Designing a minibinder against an Aha1-like protein from Nocardia

A leucine on one of the target's strands sits at the heart of this site, where side chains from all three helices of a 63-residue minibinder meet. The target is the Activator of Hsp90 ATPase homologue 1/2-like C-terminal domain-containing protein from Nocardia, possibly a single domain of it.

Target sequence: MSTMSILGEVRPEHDPDAGGERVLLHYLRSYKQPVLDVWSACTARDQLARWFGVVSGGNGNLGVDPLDGPVPGPVAVRVEHCVAPHELVAHVDGELIEVRLEQVGVLTNLELVRRHLCPADAPAVGPRWQYLLDRLTAYLEGTPLPSWSAYPKPADEYR

Starting binder: MALRLTPEERREFERLMDEGDAAKATAFVLRVFEERGFDDEQLVRAVNQQYASYYRRRRRARR

The two are predicted to dock like this:
């Protein structure tokens, strides 16, 4: 049985000084793991190294060597805001993302927003963040991590 | 088999999602499926399917 894909959504982003329209990408996931476990998966270097990438550096200015994905080499990650275990705002390879976690009953809700995207880029960028969230999900569940080369890239769904 | 909300439940879920309160929308559908006797594995799958269905419906509505 194929796993149902949970696509994100392209939403208008209002920026009064932008020369053109900007969009954001919005993603939701829920997990059976407690909020502290999901937070650790997103922030602890030893856990990130198992699904996301190998982290170096400190003081919110990090280098990350991705385990997999479209980017072949180290990327810069700058942490702008971090309120454990609920909110992380960071630039990943220059892409601004906001992650919010909340315990909702027996589930942890994760909301990810990729901000300030040129609409023309959404078909390429949307599947990438979808893929990364699917790797996080697989890591938390203990199932095989999806590979980028084999990942279905539904660019048209982000148009 | 997809895990389905009734039309009334779907309207309430979508109302909460449209208000931008993801945690409240999640709590609503979680309660719906808990009342149906779902265990934790079924709950997490069912809730995630509602997000996917919601986004799919919104994409179709935008044409």
């Amino acid at each position: 049985m194929s796993t149902m894909s949970i696509l994100g959504e392209v939403r208008p982003e209002h920026d009064p000084d932008a020369g053109g329209e900007r969009v954001l990408l919005h993603y939701l996931r829920s997990y059976k793991q407690p909020v502290l476990d999901v937070w650790s998966a997103c922030t602890a270097r030893d856990q990130l190294a198992r699904w996301f990438g190998v982290v170096s550096g400190g003081n919110g200015n990090l280098g990350v060597d991705p385990l997999d994905g479209p980017v072949p080499g180290p990327v810069a990650v700058r942490v702008e805001h971090c309120v454990a275990p609920h909110e992380l705002v960071a630039h990943v390879d220059g892409e601004l993302i906001e992650v919010r976690l909340e315990q909702v009953g027996v589930l942890t809700n994760l909301e990810l927003v990729r901000r300030h995207l040129c609409p023309a880029d959404a078909p390429a960028v949307g599947p990438r963040w979808q893929y990364l969230l699917d790797r996080l999900t697989a890591y938390l569940e203990g199932t095989p991590l999806p590979s980028w080369s084999a990942y279905p890239k539904p660019a048209d769904e982000y148009r | 088999m997809a895990l389905r909300l009734t039309p009334e439940e779907r309207r309430e879920f979508e109302r909460l999602m449209d208000e931008g309160d993801a945690a409240k929308a999640t709590a609503f559908v979680l309660r719906v499926f808990e009342e149906r006797g779902f265990d934790d594995e079924q709950l997490v799958r069912a809730v995630n399917q509602q997000y996917a269905s919601y986004y799919r419906r919104r994409r179709r509505a935008r044409r």

That leucine is target L28. Each variant below edits the working design, the best binder so far, which at first is the starting sequence. All structures and verdicts on binding here are computed, and none has been measured.

With V to A at position 47 and R to Y at position 58, both in helix 3, predicted affinity is about unchanged. Alanine only grazes target L107, which valine rested against, and tyrosine replaces a salt bridge to target E9 with a hydrogen bond. Neither original contact appears essential, and the starting design stays.

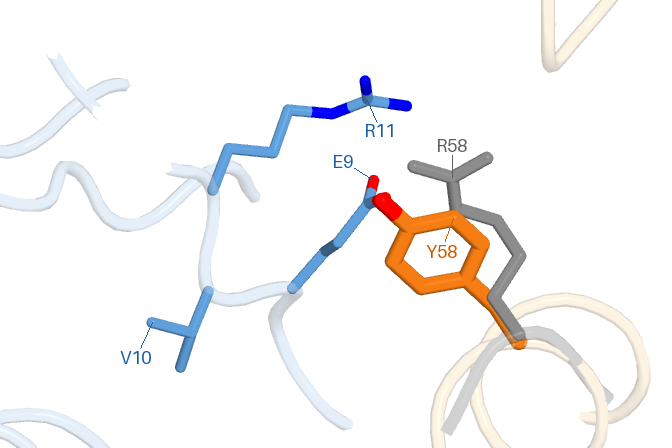
R to Y at position 58 near target E9, V10 and R11, with the old side chain gray, the new one orange and target residues blue. Here and below, any dashes link polar atoms that lie close in one sampled model; the text counts only contacts that most of the models share.

Changing E to G at position 34 and R to I at position 59 leaves the modelled interaction much as it was. Position 34, in helix 2, hardly reached the target. Isoleucine still meets target L7 but gives up the salt bridge to E157 and the hydrogen bond to the G8 backbone, so those links seem dispensable here.

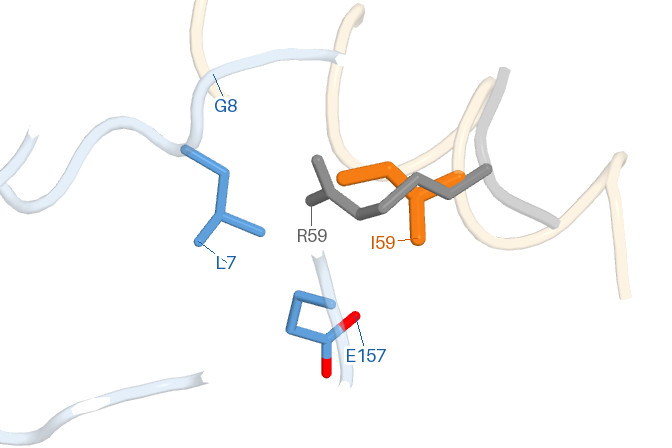
R to I at position 59, with target L7, G8 and E157.

The variant with V to A at position 44 and Y to K at position 54 is predicted to weaken binding. Valine lay against target Y31 and L107, a hydrophobic contact that the shorter alanine largely loses. Position 54 only skims target E9 either way, making the valine the likelier cause.

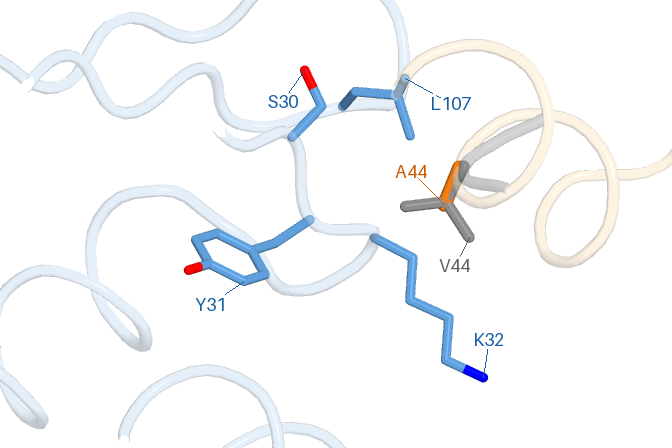
V to A at position 44, with target S30, Y31, K32 and L107.

After E to D at position 34 and Y to H at position 51, predicted affinity decreases sharply. The tyrosine, midway along helix 3, covered target L28, R29 and S30 and hydrogen-bonded to S30 and N109. The smaller, more polar histidine retains only L28, which probably matters more than the change at peripheral position 34.

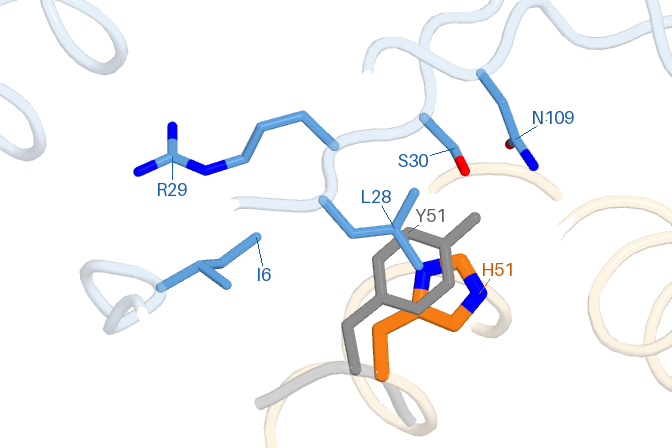
Y to H at position 51, with target L28, R29, S30 and N109.

Pairing V to S at position 44 with N to Q at position 48 makes the modelled interaction much weaker. Serine merely brushes target Y31 and L107. Glutamine keeps asparagine's contacts, including the hydrogen bond to the target S30 backbone, though binder Y51 loses its own bond to S30. Lost hydrophobic packing, the longer amide or both could be responsible.

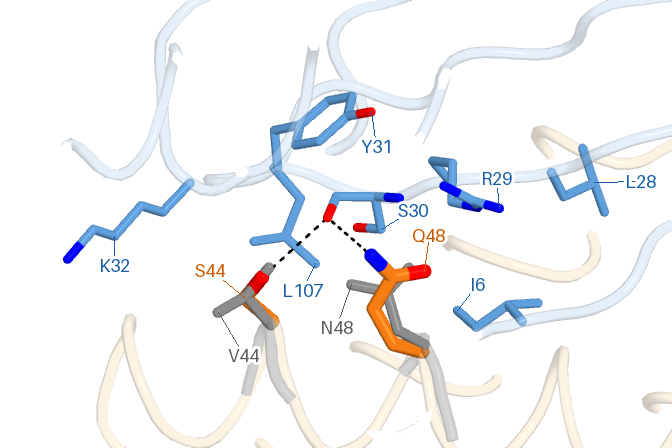
N to Q at position 48 and V to S at position 44, with target I6, S30, Y31 and L107.

A to G at position 23 and R to T at position 56 make little difference by the score. Glycine loosens the small contact between helix 2 and target E102, apparently at little cost. Position 56 has no lasting contact in either form.

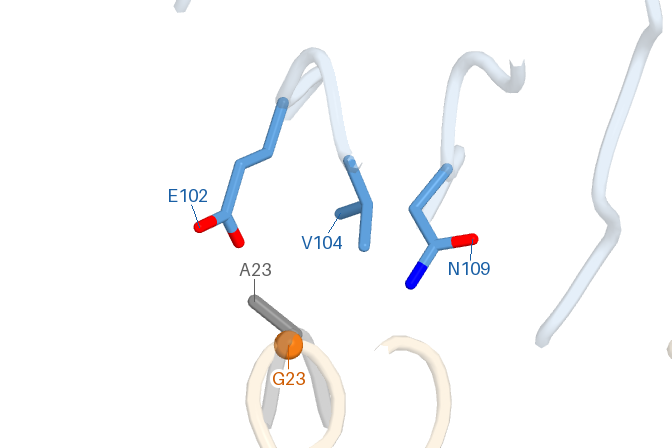
A to G at position 23, with target E102, V104 and N109.

Together, M to F at position 17 and T to L at position 26 are predicted to weaken binding greatly. Phenylalanine in helix 1 still meets target L28, and leucine in helix 2 reaches target N109 as well as V104. However, binder A22 comes off target L28 and binder Y51 no longer lies against target S30, suggesting that the added bulk disturbs how the helices sit.

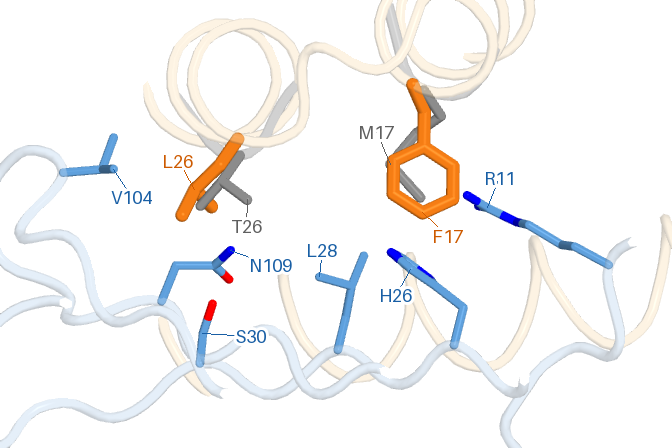
T to L at position 26 and M to F at position 17, with target L28, V104 and N109.

The modelled interaction gets far weaker with N to T at position 48 and A to G at position 52. Threonine touches target M4 and I6 but leaves S30, losing the backbone hydrogen bond. Glycine gives up most of the contact with target I6 and may also destabilize helix 3.

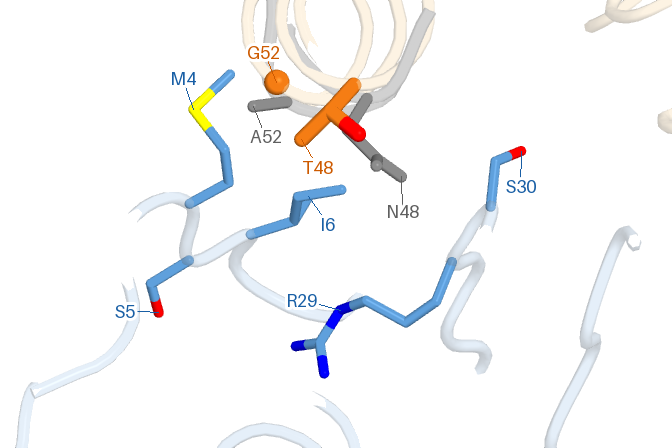
N to T at position 48 and A to G at position 52, with target M4, I6 and S30.

A variant carrying Y to L at position 51 and R to S at position 58 is inferior by the score. Leucine contacts target I6, L28 and R29 but has neither tyrosine's flat ring nor its hydrogen bonds. Serine trades the salt bridge to target E9 for a hydrogen bond. A similar trade was tolerated earlier, which points toward position 51.

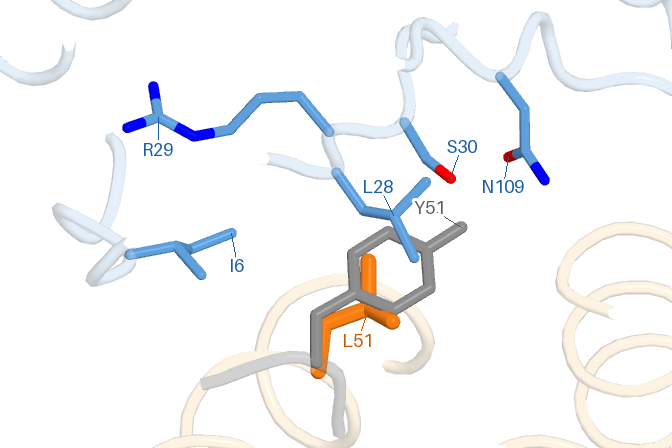
Y to L at position 51, with target I6, L28, R29, S30 and N109.

With Q to S at position 50 and Y to F at position 51, predicted affinity increases. Phenylalanine keeps the ring against target L28 and R29 while dropping the hydrogen bonds to S30 and N109, and position 50 makes no stable contact. Burying a hydroxyl costs its bonds to water, so the bare ring may suit this spot better, although the serine could contribute. Both edits enter the working design.

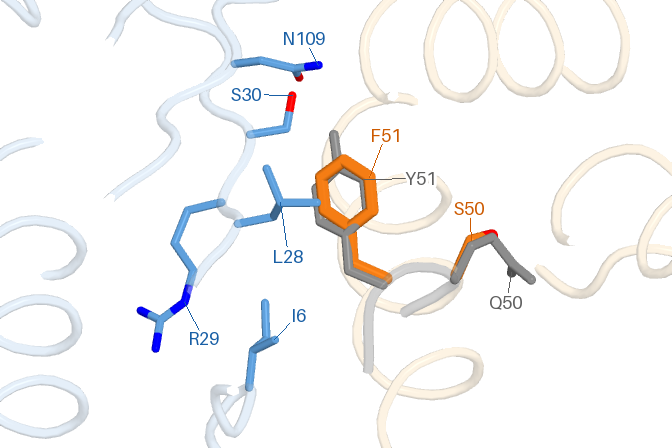
Y to F at position 51 and Q to S at position 50, with target L28, R29, S30 and N109.

Introducing A to Q at position 22 and F to W at position 51 weakens the modelled interaction. Glutamine still contacts target L28, and tryptophan both L28 and R29, but binder M17 loses its hold on that leucine. Two larger side chains may crowd the space around it.

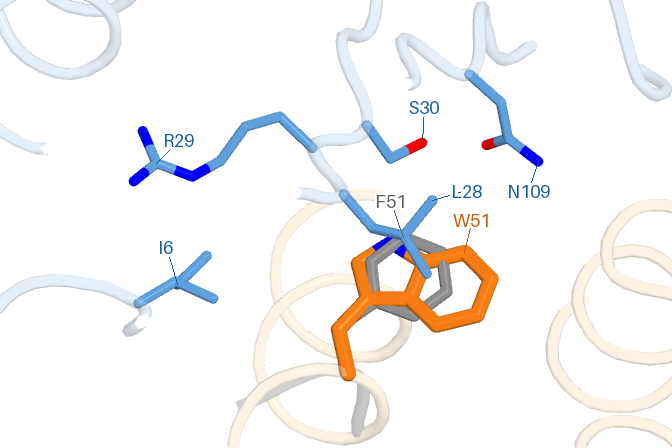
F to W at position 51, with target L28, R29, S30 and N109.

N to I at position 48 plus R to F at position 59 is far inferior by the score. Isoleucine's side chain cannot hydrogen-bond to the target S30 backbone and makes only glancing contacts. Phenylalanine lies against target D156 and E157 without a salt bridge. Since losing that bridge was tolerated before, position 48 is the stronger suspect.

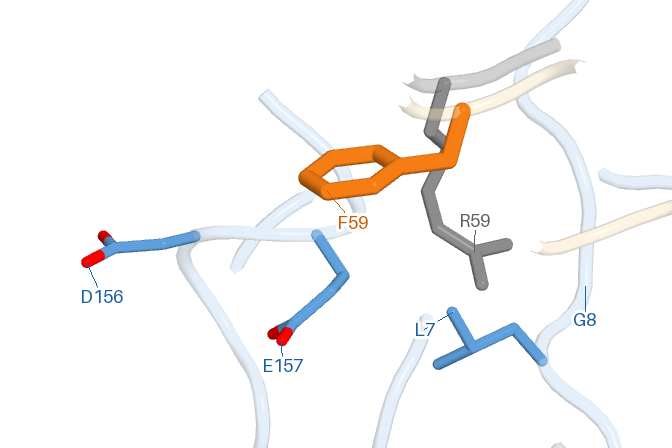
R to F at position 59, with target L7, G8, D156 and E157.

The edits D to N at position 39 and Y to F at position 55 are predicted to strengthen binding. The ring at 55 loses its hydrogen bond to target H26, keeps E9 and L28, and now also rests on L7 and G8. It may settle more closely without the hydroxyl. Position 39 lies in a loop off the interface, though removing its charge could play a part. The working design takes both edits.

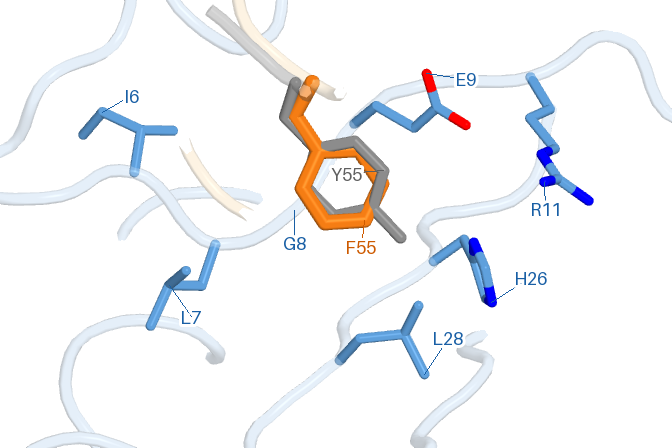
Y to F at position 55, with target L7, G8, E9, H26 and L28.

Predicted affinity decreases steeply with N to Q at position 48 and F to Y at position 51. Tyrosine regains its hydrogen bonds to target S30 and N109, and glutamine keeps the bond to the S30 backbone. Meanwhile binder A22 loses its backbone hydrogen bond to target N109, and binder T26 its packing there. The hydroxyl may compete with helix 2 for N109, and glutamine may be too long.

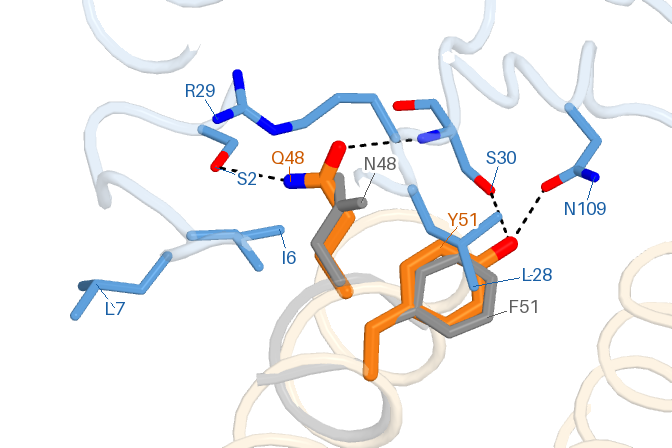
F to Y at position 51 and N to Q at position 48, with target I6, L28, S30 and N109.

Combining F to H at position 51 with R to V at position 59 gives a weaker modelled interaction. Histidine holds target L28 but not R29, as it did before. Valine touches target E157 without the salt bridge or the bond to the G8 backbone. The earlier tolerance at 59 suggests that histidine accounts for more of the loss.

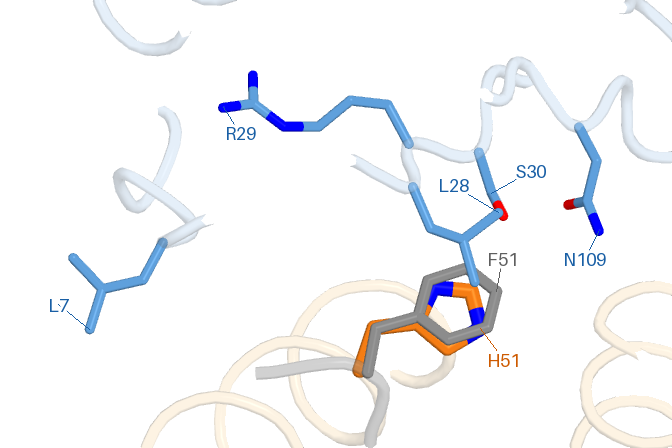
F to H at position 51, with target L28, R29, S30 and N109.

E to W at position 41 and F to E at position 51 are predicted to weaken binding severely. Tryptophan leans on target K32 where glutamate formed a salt bridge. The new glutamate at 51 loses target R29 and puts a charge against hydrophobic L28, which is probably costly, though the two effects cannot be separated.

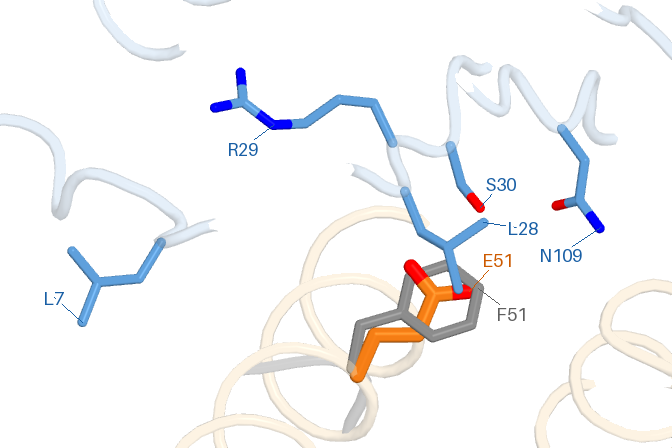
F to E at position 51, with target L28, R29, S30 and N109.

With N to T at position 48 and F to L at position 51, predicted affinity decreases. Both new side chains touch target I6, but threonine forfeits the hydrogen bond to the target S30 backbone and leucine the contact with target R29. Either loss could explain the result.

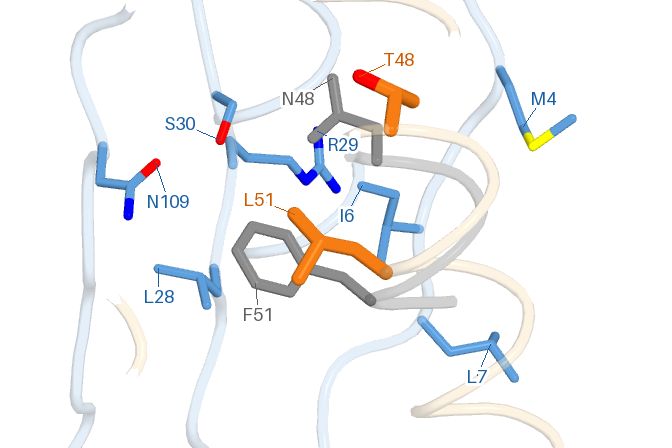
F to L at position 51 and N to T at position 48, with target I6, L28, R29 and S30.

The modelled interaction holds about level after M to L at position 17 and F to L at position 28. Leucine at 17 scarcely reaches target L28, so methionine's contact there seems to add little. The binder's own position 28 stays clear of the target, and neither edit is kept.

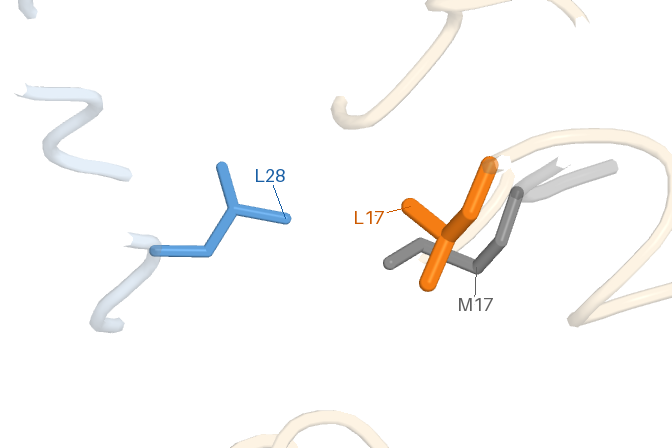
M to L at position 17, with target L28.

The best design overall is superior to the start by the score, and its interface is predicted with confidence. It carries D to N at position 39, Q to S at position 50, and Y to F at positions 51 and 55.

Final binder: MALRLTPEERREFERLMDEGDAAKATAFVLRVFEERGFNDEQLVRAVNQSFASYFRRRRRARR

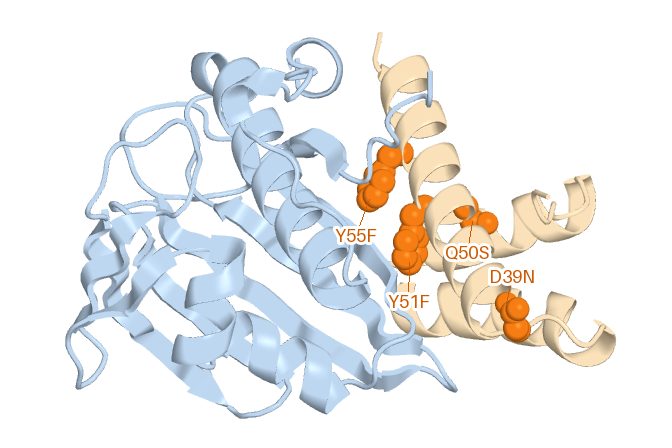
The whole final complex, with the target pale blue, the binder pale orange and side chains that differ from the start as orange spheres.

The predictions favor an interface carried by binder helix 3, though edits always came in pairs and each position's role is inferred. They favor phenylalanine at 51, against target L28 and R29, and at 55, against target L7 to E9 and L28, even at the expense of tyrosine's hydrogen bonds. Position 48 is best left as asparagine, bonded to the target S30 backbone, and position 44 as a hydrophobic valine against target Y31 and L107. The salt bridges from binder R58 and R59 appear more negotiable. The changes to avoid are a polar, charged, aliphatic or oversized side chain at 51, a longer or branched one at 48, a smaller or polar one at 44, and extra bulk at binder positions 17, 22 and 26.